Biochemist: The target is the salivary secreted peptide of Stomoxys calcitrans: MRSLLFFAMMATLATVALSRSGFWGHRESGDTLIYSKDIQVSAKTDKIVTKKVSYDPWFSRPRITAVVVTDNFKDSYGAEPTLLRGGVGQKYVNILLTGQMSKGIDSTVKIYGKK

The starting nanobody is: EVQLVESGGGLVQAGDSLRLSCTASGRSLSGYLVAWFRQAPGKEREFVSVIALIGGVTDYADSVRGRFSISADSAKNTVYLQMNSLKPEDTAVYYCAVARPSSFMNAPLPANYAHWGQGTQVTVSS

Modelled complex:
């Protein structure tokens, strides 16, 4: 029983070390996908690339329940997502994607909301 | 260690402009988010503006959008807040703060920032 506990703990730590994905909030009953966009920015040698992703619709502004940014790189070189403004509980969100040195961005931004 | 020093505060009249500076020492601001917060007497610290030093991406609180502009001079390791059309409601101590971008961060939340300046007073009289 003690061996199984140590094994489970180590597996959890290894998983966290590789992810560059971000997740804010929680899915709620009755929410729907209100925004989905693939963000790709080409790598530039000896530079870090960034991208601001804005969701601020002029009308039909459901309350945001969850923001999910999936890092589509298969290694540790994915872009770091940061929530700049708005987000869960708000009707808008601005997200910054920050690439790594000499790497690009390949991320998917999904936003869920509920009227 | 990074140390932040704000300057440029003062007493001005409504409608005036001021430019605040936040100069860092001990570490380059490259790769950081730099934010301005303000605190009026008896109130919580309030987000004003943020800049990501890489790429120059900015954002603003709704109460200052269109009046305030954040910028950076990487050669001087300094971030500026240009404050135009000042109102008495802008009276506060203004603080700069720095953090690295991360997926755990919400840039408007003061708790997400590890390093703070000592603040500079801005007073706007009517």
């Amino acid at each position: 029983m003690r061996s199984l506990l140590f094994f489970a703990m180590m597996a959890t730590l290894a998983t966290v070390a590789l992810s560059r994905s971000g997740f804010w909030g929680h899915r709620e009953s009755g929410d729907t996908l209100i925004y989905s966009k693939d963000i790709q920015v080409s790598a530039k040698t000896d530079k870090i690339v960034t991208k601001k992703v804005s969701y601020d619709p002029w009308f039909s502004r459901p309350r945001i329940t969850a923001v999910v940014v999936t890092d589509n790189f298969k290694d540790s070189y994915g872009a770091e997502p940061t929530l700049l403004r708005g987000g869960v509980g708000q009707k808008y969100v601005n997200i910054l994607l920050t690439g790594q040195m000499s790497k690009g961005i390949d991320s998917t931004v999904k936003i869920y909301g509920k009227k | 260690e990074v140390q932040l020093v704000e300057s440029g505060g003062g007493l001005v009249q409504a409608g005036d402009s001021l430019r605040l500076s936040c100069t860092a020492s001990g570490r380059s601001l490259s790769g950081y988010l730099v934010a301005w917060f303000r605190q009026a007497p008896g109130k919580e610290r309030e987000f004003v503006s943020v800049i990501a030093l890489i790429g120059g991406v900015t954002d603003y609180a709704d109460s200052v959008r269109g009046r305030f502009s954040i910028s950076a001079d990487s050669a001087k390791n300094t971030v500026y807040l240009q404050m135009n059309s000042l109102k008495p409601e802008d009276t506060a101590v203004y603080y700069c703060a720095v953090a690295r971008p991360s997926s755990f961060m919400n840039a408007p939340l003061p708790a997400n920032y590890a390093h703070w300046g000592q603040g500079t007073q801005v007073t706007v009289s009517s």

Structural biologist: Every structure and effect on binding here is a computed prediction, not a measurement.

Biochemist: Numbering sequentially along each chain, what does the first step, A52P/D59Q/P101S, do to the nanobody?

Structural biologist: Asp59 forms a salt bridge with target Lys52, contacts Arg85 and hydrogen-bonds to Asn94. Ala52 grazes target Leu96, and Pro101 skims Glu80, Thr82 and Thr98. The combination underperforms in silico and is dropped. It has no reliably placed complex; losing the acid may matter, but no mutation is isolated.

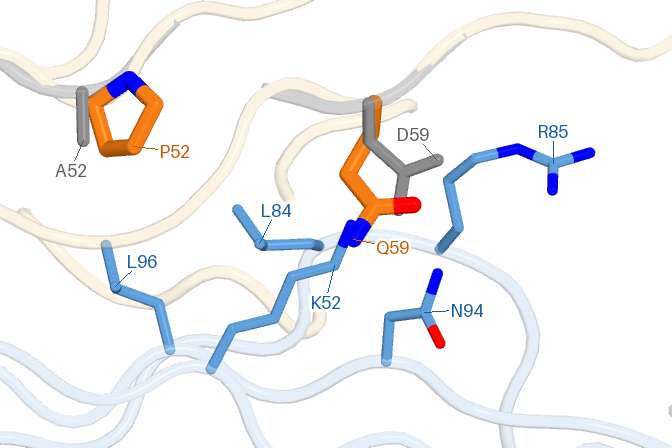
D59Q and A52P overlaid on the parent's pose, with old side chains gray, new ones orange, and target Lys52, Leu84, Arg85, Asn94 and Leu96 blue. Here and below, any dashes link polar atoms that lie close in one sampled model; the text follows the consensus of the predictions, so the two can differ.

Biochemist: What about S30R, in CDR1?

Structural biologist: Ser30 has no consistent contact with the target. The mutation is predicted to improve binding and enters the parent sequence. Arginine finds no lasting partner either, so contacts don't explain the gain.

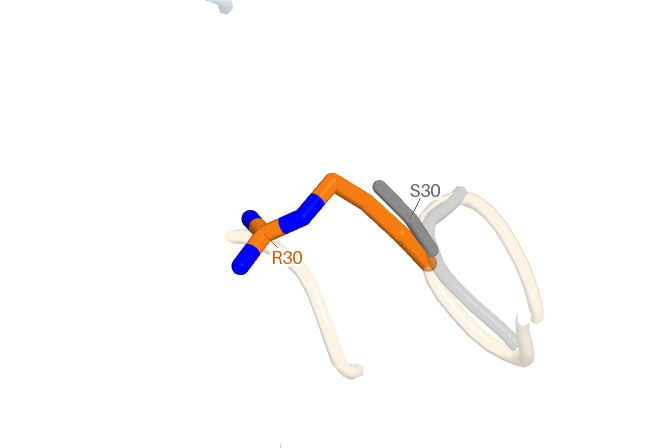
S30R, with no target residue near enough to draw.

Biochemist: And A52T, in CDR2?

Structural biologist: Ala52 only brushes target Leu96. Threonine comes out far behind in the prediction, so alanine stays. There is no dependable pose to inspect, though branching close to the backbone may fit poorly here.

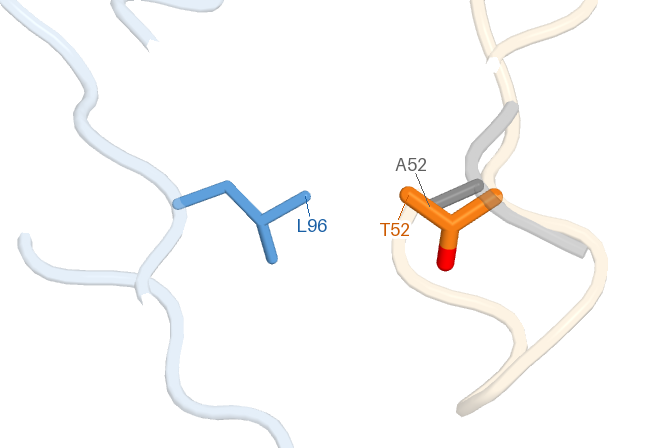
A52T beside target Leu96.

Biochemist: How does nearby V50S fare?

Structural biologist: Val50 lightly touches target Leu84. Serine is predicted to impair binding severely and is discarded. The variant's placement is uncertain; perhaps valine's hydrophobic bulk supports the nanobody's own binding surface.

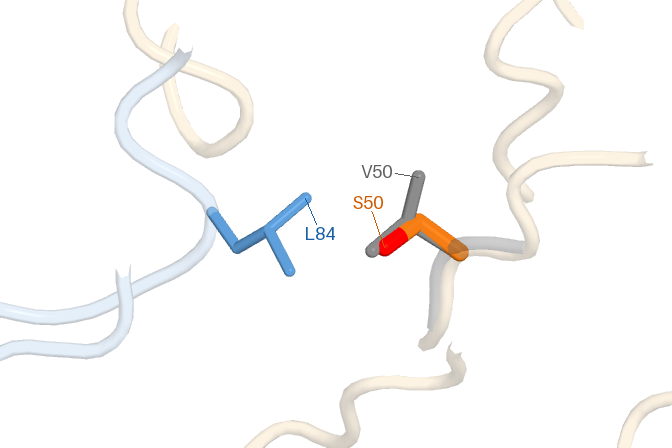
V50S overlaid on the parent's pose, near target Leu84.

Biochemist: What happens with P108A, in CDR3?

Structural biologist: Pro108 rests against target Leu84 and Arg85. Alanine far outperforms it in silico and is kept. It retains the Arg85 contact and adds a backbone hydrogen bond with Leu84, which binder Asp59 now also touches. Proline lacks an amide hydrogen, so replacing it probably lets CDR3 pair further along this target strand.

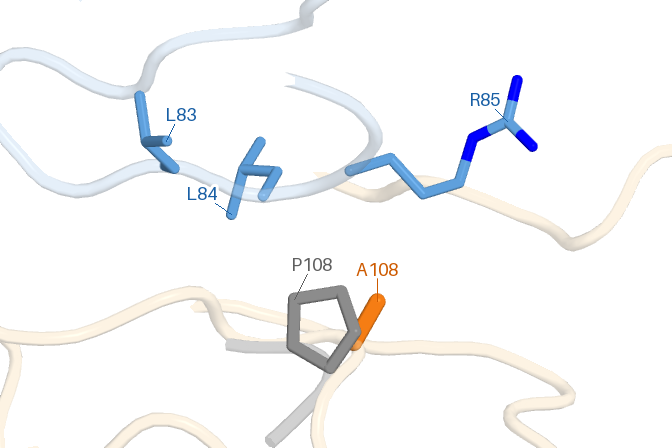
P108A with target Leu83, Leu84 and Arg85.

Biochemist: And the step L33M/D59S/S102G?

Structural biologist: Leu33 grazes target Thr82 and Leu96, and Ser102 bonds to Thr82 through its backbone. Asp59 now bridges to both target Lys52 and Arg85, besides contacting Leu84 and Asn94. The trio falls far behind in the prediction and is dropped. Met33 meets Thr82, Gly102 keeps its bond, and Ser59 still reaches Leu84 and Asn94. However, both salt bridges vanish, as does binder Phe47's contact with Arg85. The lost charge is a plausible cause, though not isolated.

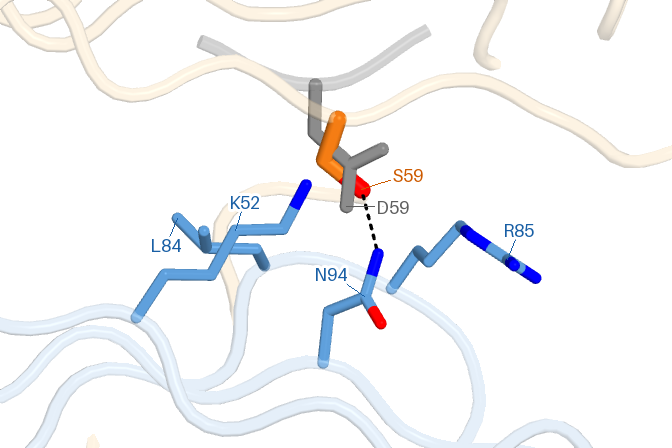
D59S with target Lys52, Leu84, Arg85 and Asn94.

Biochemist: What does A107T do?

Structural biologist: Ala107 pairs backbones with target Leu83 and lies against Leu84. Threonine underperforms badly in silico, so alanine remains. Both contacts persist, and a hydrogen bond to Leu84's backbone even appears, leaving the loss unexplained by contacts. A larger, branched side chain may strain this close pairing.

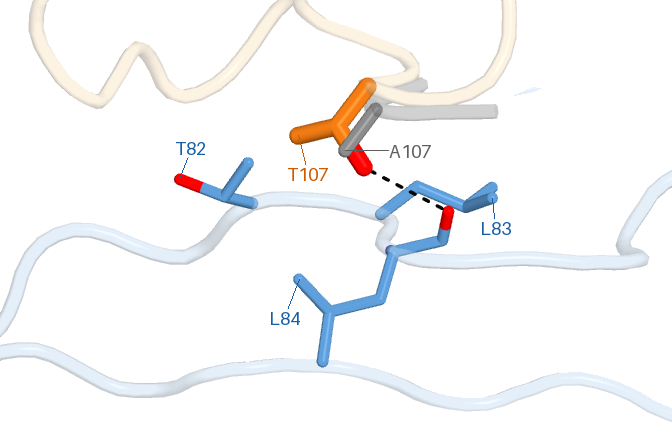
A107T with target Thr82, Leu83 and Leu84.

Biochemist: Back in CDR2, what about V57I?

Structural biologist: Val57 sits against target Lys52 and Leu96. Isoleucine comes out ahead in the prediction and is carried forward. It holds those contacts and reaches target Thr50 and Lys51, suggesting that the extra carbon fills available space along that strand.

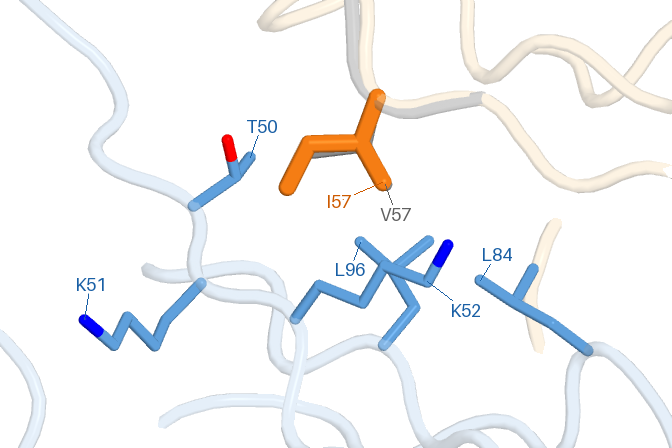
V57I with target Thr50, Lys51, Lys52 and Leu96.

Biochemist: And I57W at the same position?

Structural biologist: Ile57 spans target Thr50, Lys51, Lys52 and Leu96. Tryptophan is predicted to impair binding sharply, so isoleucine stays. The ring hydrogen-bonds to Thr50 and touches the others, and binder Ser103 gains a bond to target Glu80, but binder Asp59 loses target Leu84. So much bulk may shift the neighboring interface.

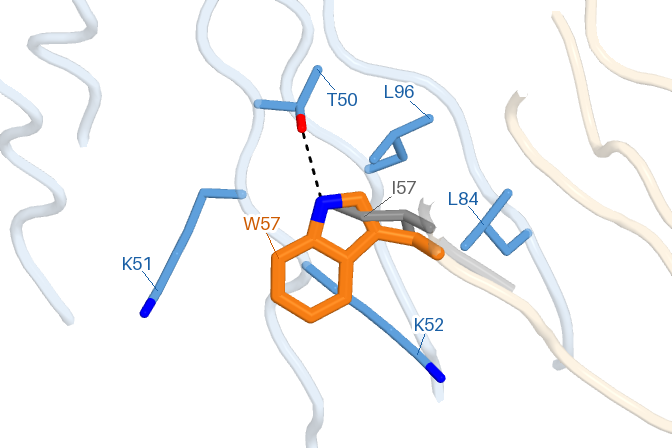
I57W with target Thr50, Lys51, Lys52 and Leu96.

Biochemist: How does F104G/N106T do in CDR3?

Structural biologist: Phe104 skims target Trp24, while Asn106 contacts target Leu83 and bonds to Gly86's backbone. The pair outperforms the parent sequence in silico, and both are kept. Gly104 still skims Trp24, and Thr106 holds Leu83 without the Gly86 bond. No new contact explains the gain; the loop may simply settle more easily.

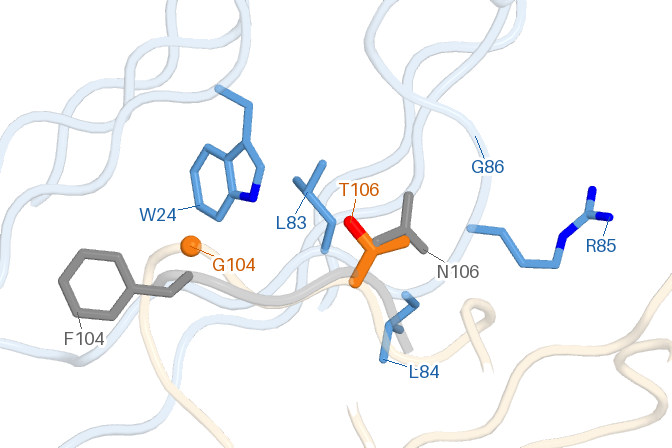
F104G and N106T with target Trp24, Leu83 and Gly86.

Biochemist: What comes of A52Y/L53P/S103R?

Structural biologist: Ala52 brushes target Leu96, Leu53 has no regular partner, and Ser103 hydrogen-bonds to target Glu80 and Pro81. This step is predicted to improve binding, and all three mutations join the parent sequence. Tyr52 covers target Thr50, Leu96 and Thr98, while Pro53 remains unengaged. Arg103 keeps the backbone bonds, extends along target Arg20, Ser21 and Gly22, and bonds to Ser19's backbone. The wider coverage probably outweighs binder Ile57 losing Thr50 and Lys51, but the credit cannot be divided.

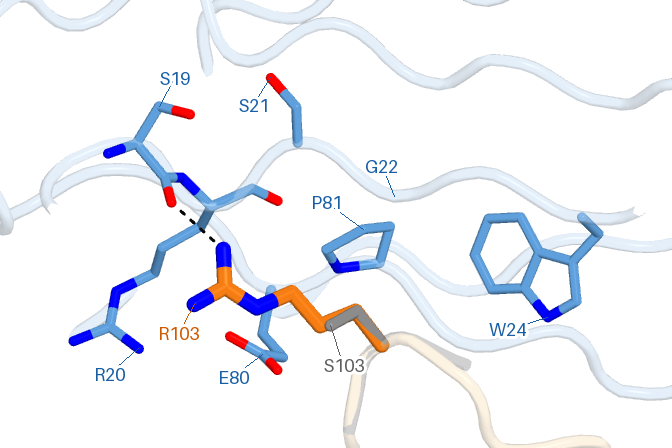
S103R with target Ser19, Arg20, Ser21, Gly22, Glu80 and Pro81.

Biochemist: And T58F/R103Y/T106Q?

Structural biologist: Thr58's backbone bonds to target Lys52, Arg103 has the reach just described, and Thr106 touches target Leu83. The set comes out behind in the prediction and is dropped. Phe58 and Gln106 preserve their positions' contacts, while Tyr103 trades target Ser19 through Ser21 for Phe23 and Trp24. Binder Pro101 gains target Thr82, but Met105 loses its backbone bond to Leu83, Asp59 leaves Leu84, and Ala108 leaves Arg85. Together the mutations may loosen the strand pairing.

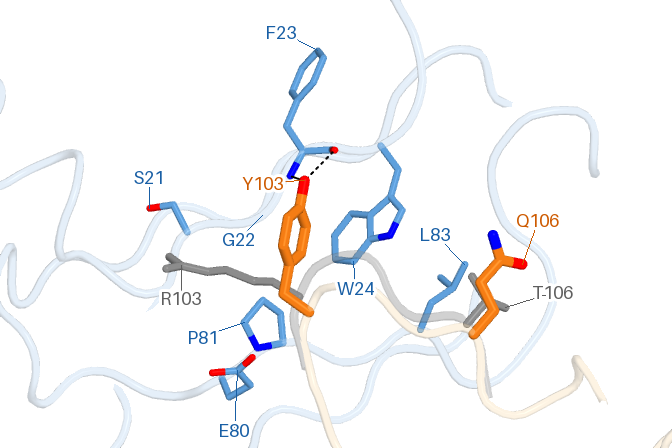
R103Y and T106Q with target Gly22, Phe23, Trp24, Glu80, Pro81 and Leu83.

Biochemist: What about A107V?

Structural biologist: Ala107 still bonds to target Leu83 and touches Leu84. Valine underperforms in silico and is not kept. Those contacts survive, but neighboring Ala108 loses target Arg85. As with threonine, a branched side chain seems to crowd this stretch.

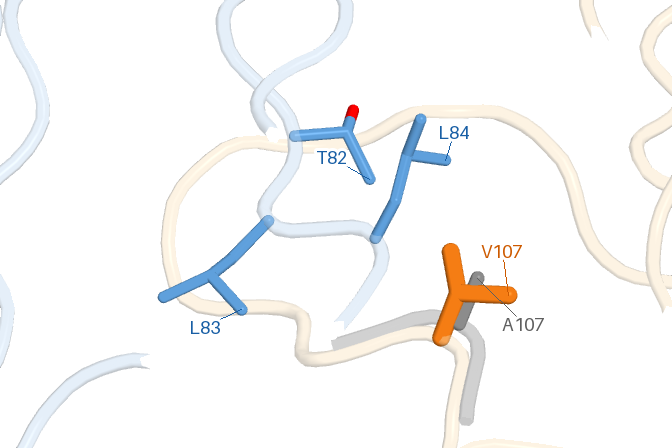
A107V with target Thr82, Leu83 and Leu84.

Biochemist: How does L33A fare in CDR1?

Structural biologist: Leu33 makes only glancing contact with target Thr82, Leu84 and Leu96. Alanine is predicted to impair binding, so leucine stays. Ala33 has no persistent target contact, although binder Pro101 gains Thr82. Leucine may help brace the binding loops.

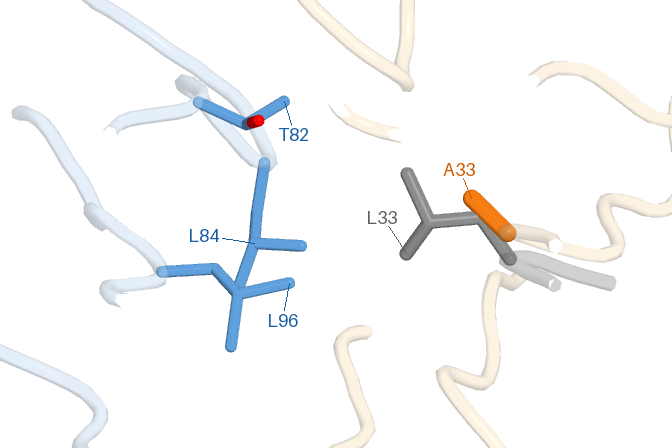
L33A with target Thr82, Leu84 and Leu96.

Biochemist: And S102T, in CDR3?

Structural biologist: Ser102 bonds through its backbone to target Thr82. Threonine comes out about level in the prediction and is not adopted. The bond persists and binder Pro101 picks up Thr82, with no evident benefit.

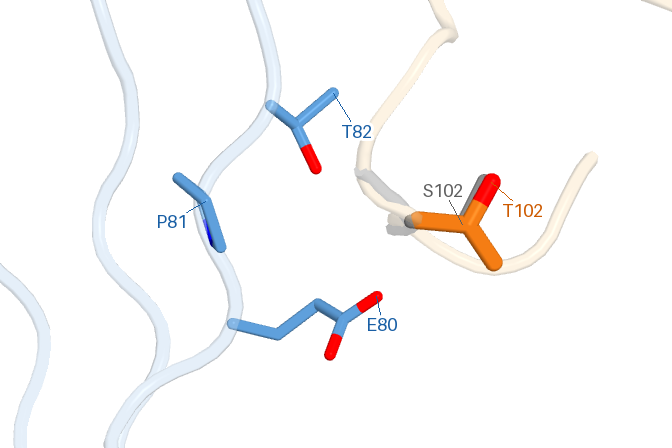
S102T with target Glu80, Pro81 and Thr82.

Biochemist: What does S102R do there?

Structural biologist: Serine again offers that backbone bond to target Thr82. Predicted binding is essentially unchanged, and serine remains. Arginine makes the same bond, which suggests the side chain matters little.

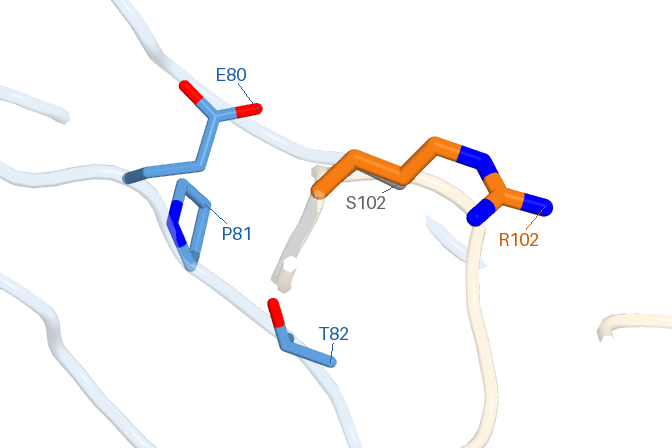
S102R with target Glu80, Pro81 and Thr82.

Biochemist: What about Y52M, in CDR2?

Structural biologist: Tyr52 lies across target Thr50, Leu96 and Thr98. Methionine roughly ties with it in silico, so tyrosine is retained. Met52 keeps only Leu96, against which binder Leu33 now also settles. Covering that hydrophobic residue may matter more than having a ring.

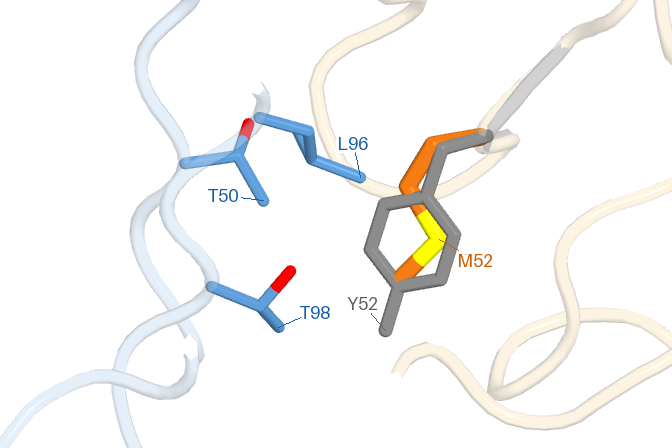
Y52M with target Thr50, Leu96 and Thr98.

Biochemist: Which design is best overall?

Structural biologist: The one carrying S30R/A52Y/L53P/V57I/S103R/F104G/N106T/P108A. It comes out far ahead of the start in the prediction, with a confidently modelled interface: EVQLVESGGGLVQAGDSLRLSCTASGRSLRGYLVAWFRQAPGKEREFVSVIYPIGGITDYADSVRGRFSISADSAKNTVYLQMNSLKPEDTAVYYCAVARPSRGMTAALPANYAHWGQGTQVTVSS

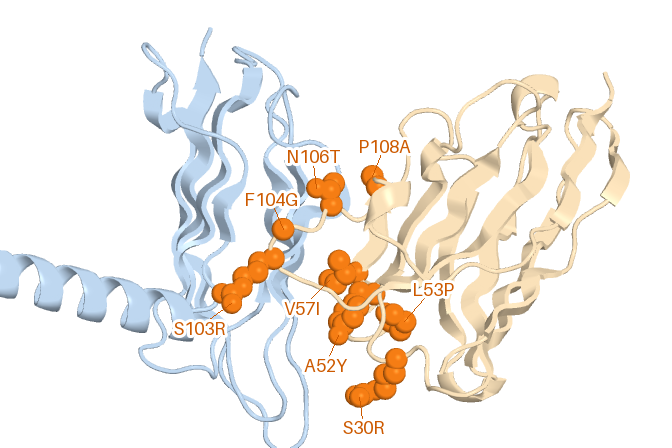
The final complex, with the target pale blue, the binder pale orange and side chains that differ from the start as orange spheres.

Biochemist: So what does this target want from a binder?

Structural biologist: The predictions favor a CDR3 whose backbone pairs along target Glu80 to Leu84, through binder positions 102, 103, 105, 107 and 108. That calls for a small alanine at 107 and a free backbone amide at 108, while 102 accepts serine, threonine or arginine. Arginine at 103 extends to the target's Ser19 loop, though its benefit is seen only in combination.

They also favor acidic Asp59 and Asp62 facing target Arg85, with binder Phe47 alongside. Over target Leu96, isoleucine suits position 57, and tyrosine or methionine suits 52. The changes to avoid are threonine at 52, threonine or valine at 107, proline at 108, tryptophan at 57, shrinking binder Leu33 or Val50, and probably removing the charge at 59.